The site on this target, an ArsR/SmtB family transcription factor from Saccharopolyspora, posed a problem of mixed chemistry. A binder had to cover a largely helical surface where small nonpolar residues and aromatic rings lay beside a glutamine, a histidine and an aspartate, polar groups that are costly to bury without partners. All structures and binding outcomes described here were computed, not measured.

The target sequence was: MQVLKALGDPTRLDMLSRMASRDEYPCTTLEHELPVGKSTISYHVKILSQAGLVSVSKKGRFYFYTLHRDIIEFYTPGLLGRLTSEAQVTEP

The starting design, a 69-residue minibinder, was: MSKKEIIRKMLEIIKAEGDGGESPESNIKVARLVKELVEENPEVKDEFIILFLKNLNPKKAIKELAALQ

Structure prediction before any mutation:
Amino acid sequence: MQVLKALGDPTRLDMLSRMASRDEYPCTTLEHELPVGKSTISYHVKILSQAGLVSVSKKGRFYFYTLHRDIIEFYTPGLLGRLTSEAQVTEP
Amino acid sequence: MSKKEIIRKMLEIIKAEGDGGESPESNIKVARLVKELVEENPEVKDEFIILFLKNLNPKKAIKELAALQ
């Protein structure tokens, strides 16, 4: 619970949930999927990468996000498991 | 290892990595080294994780932990 409060920005948590679905997540895909602008996404990516939770890599002209799952599990234990469980909530 | 010894080693880690402050590559390395350092001391681990989550930056968390001593 304390971990979710510390990372408690809904956009940031949504970004982590989506990045967790793939080994490398395309920057452009994230920009198209989220209901926020590029500058907001860049702000949260900067925070996550300065924390050591996310890396950005370049393949050709395109950029990809990668989670550092070992760091995330140690410093924010259970976060990814909770985010994937919430994503499975079924709505009528 | 004592809390003061752990904090001293944390400060040595950030000194050895160079204090760029904003290098993600260095912050990742610091986060991993600190993880190994605090695994055996639950009190320091819990205190550090709180400061890590507050700052979302392992180098800033180390500096704040040291300043609280």

Each candidate was built from the running best, initially the starting design, and compared with it. Swaps were always in the binder.

The first candidate changed proline 24 to serine and phenylalanine 48 to tyrosine. Pro24, in helix 2, had rested on target Ser49, and Phe48, in helix 3, on target Tyr75. There was reason to expect that the pair made binding much weaker. No reliable docking emerged. Losing proline's rigidity or burying a new hydroxyl could have been responsible.

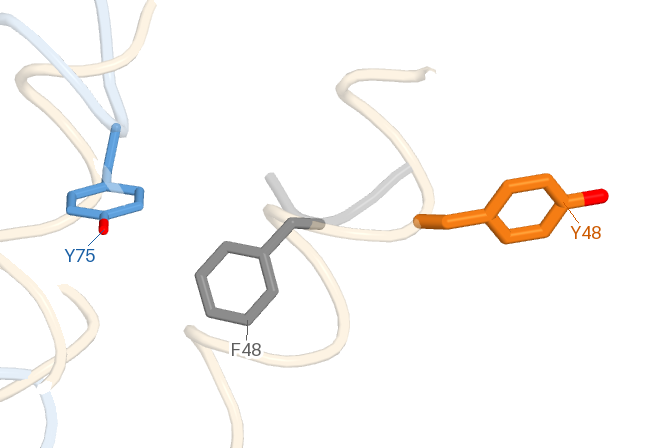
Phenylalanine 48 to tyrosine is overlaid on the earlier pose beside target Tyr75, with the old side chain gray, the new one orange and target residues blue. Here and below, any dashes link polar atoms that lie close in one sampled model; some don't hold up in repeat predictions, and the text doesn't count them.

Next came arginine 32 to isoleucine with phenylalanine 52 to leucine. In helix 2, Arg32 had hydrogen-bonded to target His68, formed a salt bridge with Asp70 and touched Ile71. In helix 3, Phe52 had covered target Ala51, Leu53 and Tyr75. The swaps were predicted to render the binder far less potent at binding. Its placement became uncertain, perhaps because a charge pair and a broad ring disappeared together.

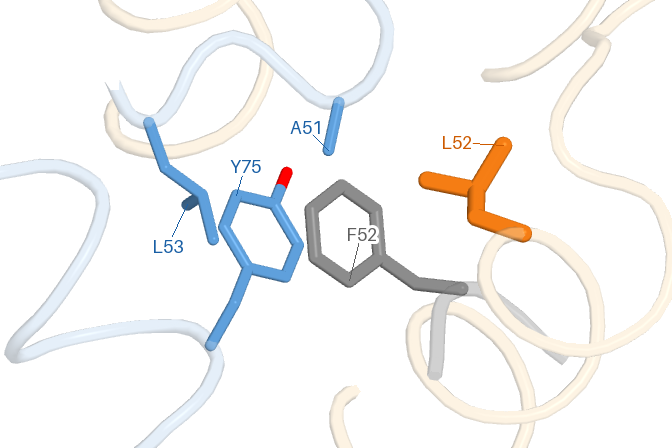
Phenylalanine 52 to leucine is overlaid on the earlier pose near target Ala51, Leu53 and Tyr75.

Phenylalanine 48 to tryptophan enlarged the ring that met target Tyr75. Assessed against the target, this candidate showed a large predicted loss in affinity. Its contacts could not be trusted, but the space probably could not accommodate an indole.

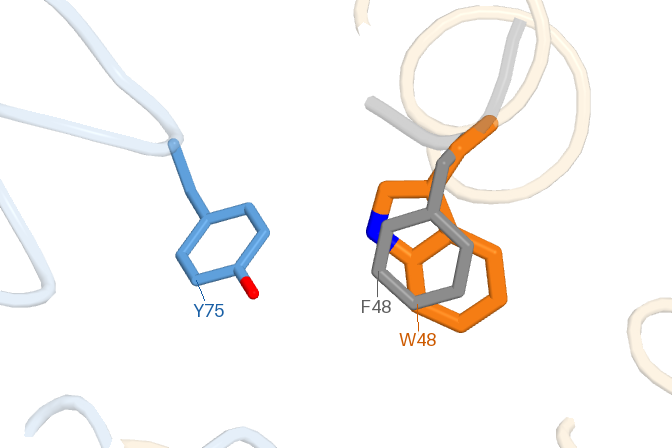
Phenylalanine 48 to tryptophan is overlaid on the earlier pose beside target Tyr75.

Isoleucine 28 to arginine was paired with lysine 35 to arginine, both in helix 2. Ile28 had lain against target Gly52 and His68, and Lys35 against target Phe74. Much weaker binding was to be expected. No dependable complex formed in the model, possibly because a long, charged side chain fitted poorly at position 28.

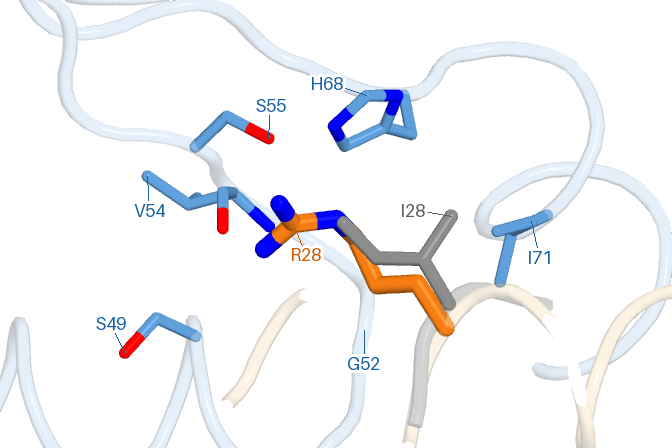
Isoleucine 28 to arginine is overlaid on the earlier pose near target Gly52, His68 and Ile71.

Leucine 56 to phenylalanine altered a loop residue that had touched target Leu7 and Ile47 and shared a backbone hydrogen bond with Ala51. In the prediction, this left the binder far less potent at binding. The binding mode was unresolved. A rigid, flat ring may have been unable to follow the surface that leucine fitted.

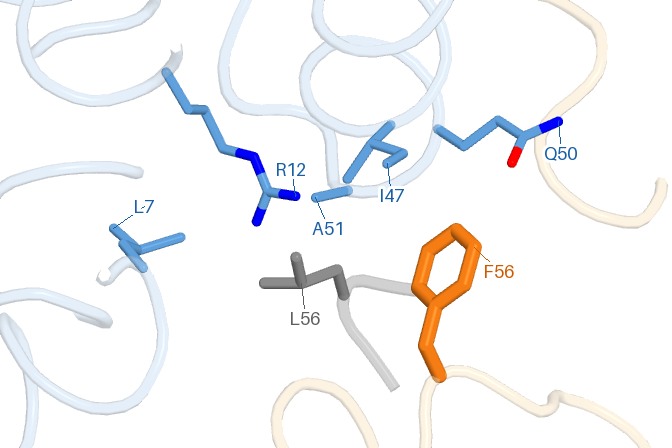
Leucine 56 to phenylalanine is overlaid on the earlier pose near target Leu7, Ile47 and Ala51.

Another candidate combined glutamate 22 to lysine with leucine 56 to glycine. Glu22, also in a loop, had hydrogen-bonded to target Gln50, while Leu56 had reached target Leu7 and Ile47. The computed result was a loss in affinity. No contacts could be assigned securely, though glycine plausibly gave up nonpolar packing and loosened its loop.

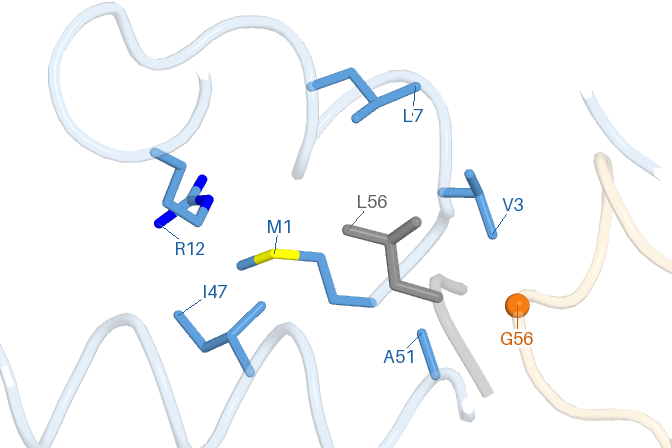
Leucine 56 to glycine is shown with target Val3, Leu7, Ile47 and Ala51.

Glutamate 22 to arginine and asparagine 27 to histidine both replaced partners of target Gln50. Asn27, in helix 2, had leaned on that residue and hydrogen-bonded to its backbone. There was reason to expect much weaker binding. The docking was doubtful, and disrupted hydrogen bonding around Gln50 was one possible cause.

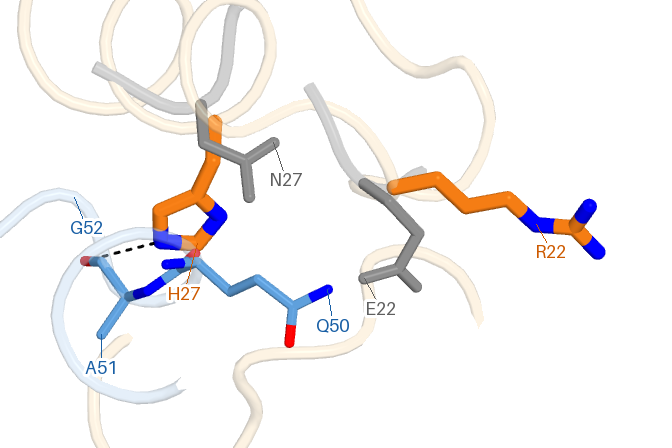
Asparagine 27 to histidine and glutamate 22 to arginine are shown with target Gln50, Ala51 and Gly52.

Glutamate 22 to tyrosine and arginine 32 to tyrosine put rings in place of charged residues that had engaged target Gln50 and target His68, Asp70 and Ile71, respectively. Together they were predicted to render the binder far less potent at binding. No clear arrangement resulted. Neutral tyrosine could not supply the salt bridge, which may have contributed.

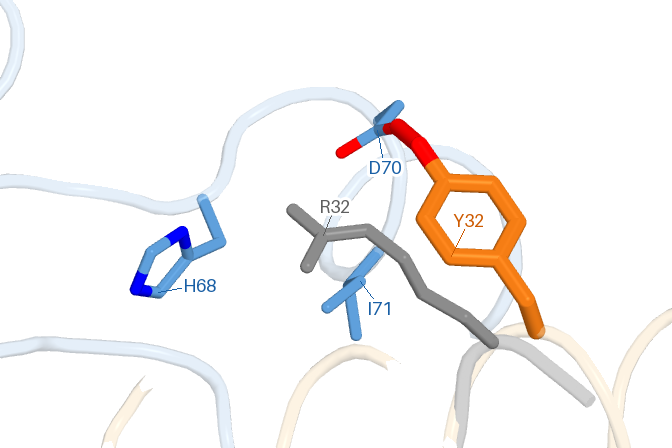
Arginine 32 to tyrosine is shown with target His68, Asp70 and Ile71.

Leucine 56 to glycine was then made alone, removing the side chain that met target Leu7 and Ile47. This candidate showed a predicted loss in affinity. Again its placement was unsure. The glycine was apparently enough to explain the earlier loss without invoking Lys22.

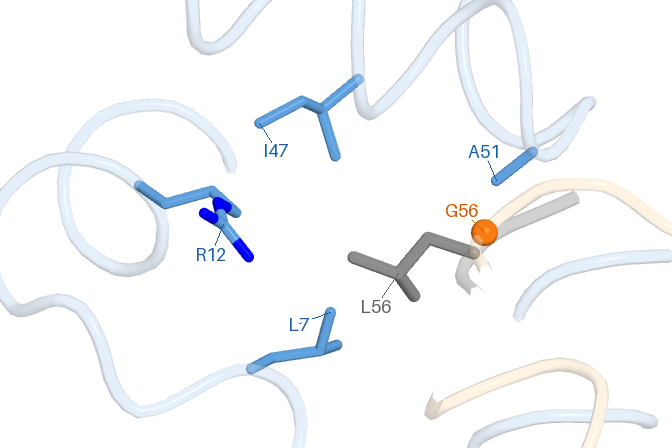
Leucine 56 to glycine is overlaid on the earlier pose near target Leu7, Arg12, Ile47 and Ala51.

Leucine 53 to isoleucine accompanied leucine 56 to phenylalanine. Leu53, in helix 3, had contacted target Val3 and Ala6, and Leu56 target Leu7, Ile47 and Ala51. Binding was expected to become much weaker. The model offered no trustworthy interface. Since Phe56 alone had fared similarly, little could be inferred about Ile53.

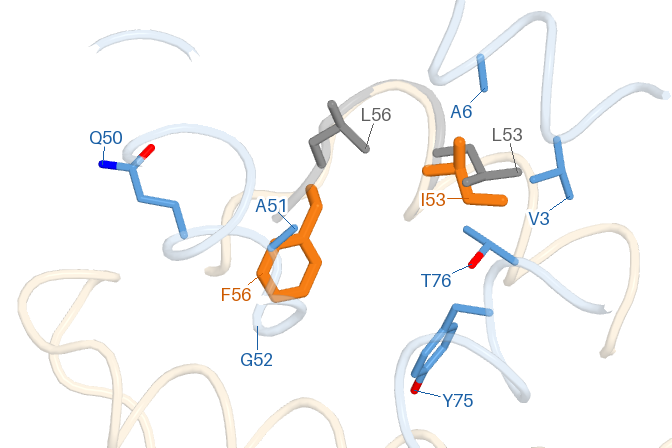
Leucine 56 to phenylalanine and leucine 53 to isoleucine are overlaid on the earlier pose near target Val3, Ala6, Ala51 and Tyr75.

Proline 24 to lysine came with proline 58 to valine. Pro24 had touched target Ser49, and Pro58, in helix 4, target Ala51. As modelled, the swaps rendered the binder far less potent at binding. Its orientation was left undetermined. Either proline might have held the backbone in a shape suited to the site.

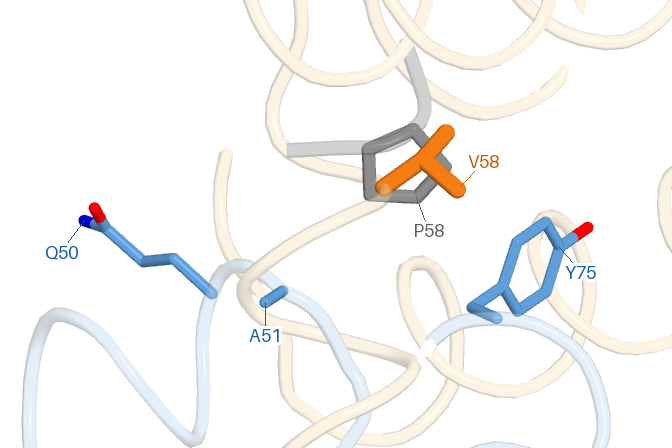
Proline 58 to valine is overlaid on the earlier pose near target Gln50, Ala51 and Tyr75.

Lysine 45 to arginine changed a helix 3 residue lying against target Phe74. This candidate showed a predicted gain in affinity and became the running best. Arg45 kept that contact, while binder Ala31 stopped packing against target Tyr75. Arginine's flat, charged guanidinium group can stack on aromatic rings, which may have suited Phe74.

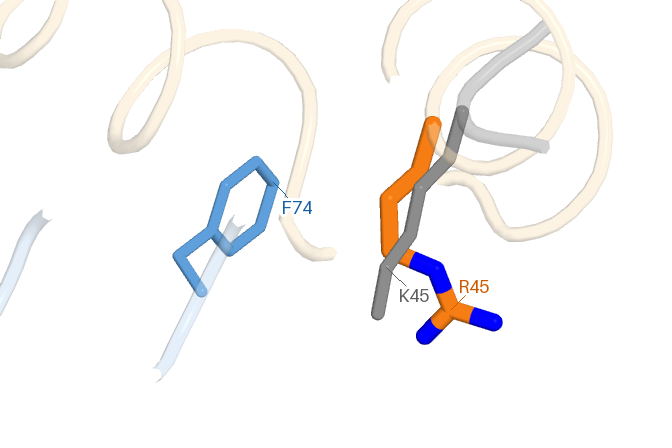
Lysine 45 to arginine is shown with target Phe74.

On that background, isoleucine 28 to valine was combined with isoleucine 49 to threonine. Ile28 had touched target Gly52 and His68, and Ile49, in helix 3, target Phe74 and Tyr75. There was reason to expect stronger binding, and both swaps were carried forward. Val28 kept the same partners, Thr49 retained only Tyr75, and binder Leu53 gained contact with target Thr76. Smaller side chains may have let the helices settle more comfortably, though this candidate could not separate their contributions.

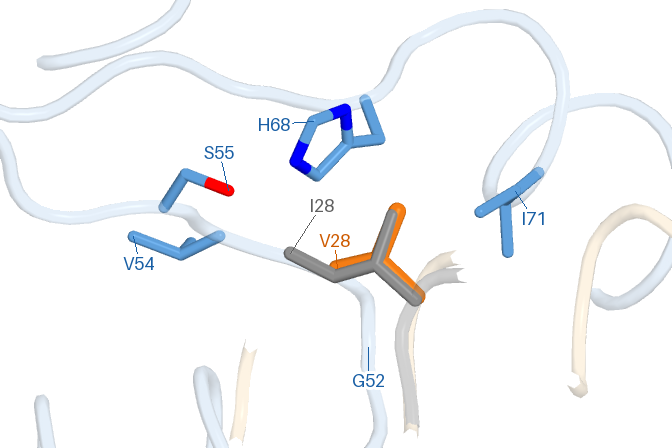
Isoleucine 28 to valine is shown with target Gly52, His68 and Ile71.

Glycine 20 to serine altered a loop position with no lasting contact to the target. It was predicted to render the binder far less potent at binding, and was not kept. Serine found no consistent partner either, so contacts did not explain the result. The loop may have needed backbone angles that glycine adopts more easily.

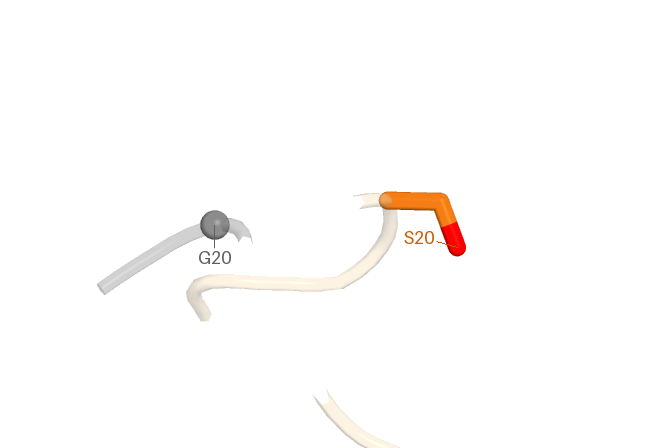
Glycine 20 to serine is shown with the old binder overlaid on the new pose and no target residue near enough to draw.

Valine 28 to isoleucine restored the original residue facing target Gly52 and His68, leaving Thr49 in place. The computed result was a large loss in affinity, so valine stayed. Isoleucine reached the same partners, suggesting that its extra carbon added crowding without useful contact. Valine thus appeared to matter in its own right, at least alongside Thr49.

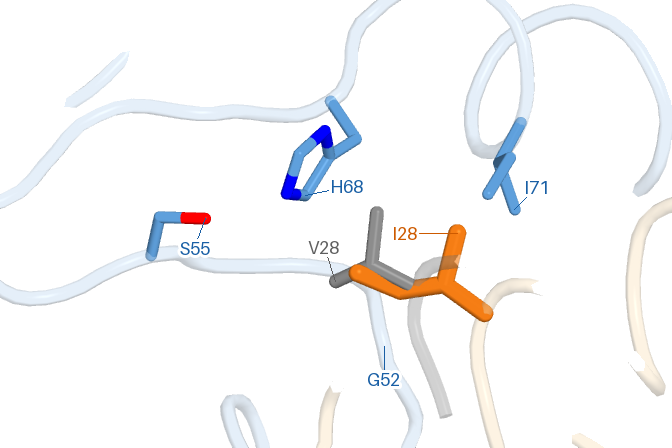
Valine 28 to isoleucine is shown with target Gly52, Ser55, His68 and Ile71.

Asparagine 27 to serine was joined by alanine 31 to leucine in helix 2. Asn27 had packed against target Gln50 and bonded to its backbone. Ala31 had touched target Ile71 and hydrogen-bonded through its own backbone to Tyr75. The pair was expected to make binding stronger, and this candidate became the running best. Both hydrogen bonds survived, Ser27 gave up the packing, and Leu31 spread across target Gly52, Ile71 and Tyr75. Elsewhere, binder Phe52 lost contact with target Tyr75, and binder Leu56 lost its backbone bond to target Ala51. Leucine plausibly filled spare nonpolar space, but neither swap was tried alone.

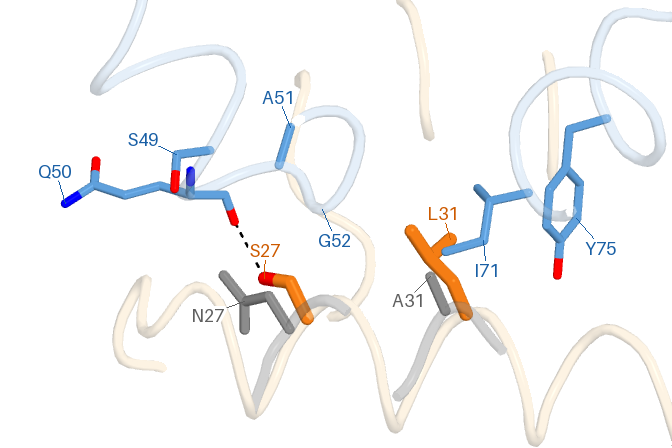
Alanine 31 to leucine and asparagine 27 to serine are shown with target Gln50, Gly52, Ile71 and Tyr75.

Serine 27 to alanine was paired with lysine 35 to arginine. Ser27 had bonded to the backbone of target Gln50, while Lys35 had rested on target Phe74 and bonded through its backbone to Tyr75. This candidate showed a predicted loss in affinity and was set aside. Ala27 only grazed target Gln50, Ala51 and Gly52. Arg35 kept lysine's contacts and added a salt bridge to target Asp70, but binder Glu39 left target Phe74. The missing hydrogen bond or the lost packing may have outweighed the new charge pair.

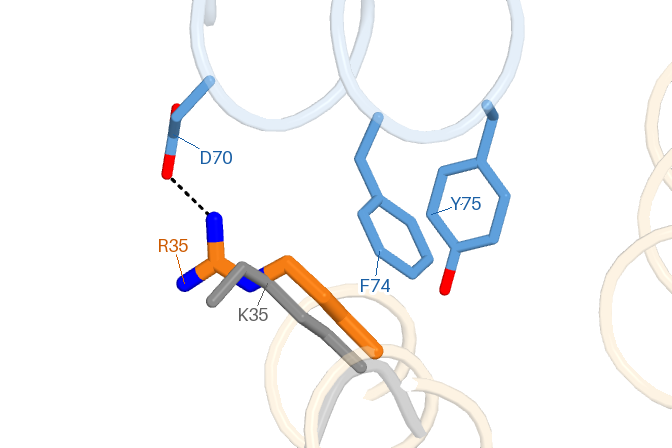
Lysine 35 to arginine is shown with target Asp70, Phe74 and Tyr75.

The best design overall carried Ser27, Val28, Leu31, Arg45 and Thr49, and was predicted to bind far better than the start.

Its sequence was: MSKKEIIRKMLEIIKAEGDGGESPESSVKVLRLVKELVEENPEVRDEFTILFLKNLNPKKAIKELAALQ

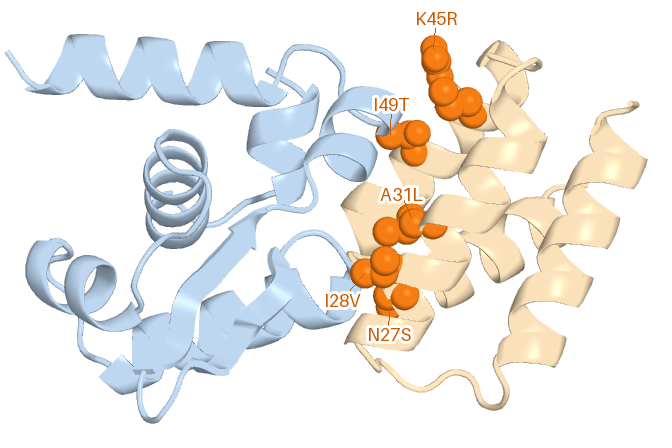
The whole final complex is shown with the target pale blue, the binder pale orange and side chains that differ from the start as orange spheres.

The predictions favored an interface carried mainly by binder helices 2 and 3. In helix 2, they favored a hydrogen-bond donor at 27 for the backbone of target Gln50, a compact valine at 28 against target Gly52 and His68, and, together with Ser27, a leucine at 31 over target Ile71 and Tyr75. Binder Arg32 supplied the positive charge for target Asp70. Target Phe74 was surrounded by binder Lys35, Val38, Glu39 and Arg45, with arginine preferred to lysine at 45, and target Tyr75 met binder Phe48 and Thr49. Binder Phe52, Leu53 and Leu56 covered the neighboring nonpolar surface.

Single swaps argued, in the predictions, against tryptophan at 48, phenylalanine or glycine at 56, serine at 20, and isoleucine at 28 alongside Thr49. Paired swaps suggested, less firmly, keeping binder Pro24, Arg32, Lys35, Phe52 and Pro58. Overall, the predictions favored side chains sized to each local space, with the polar anchors preserved.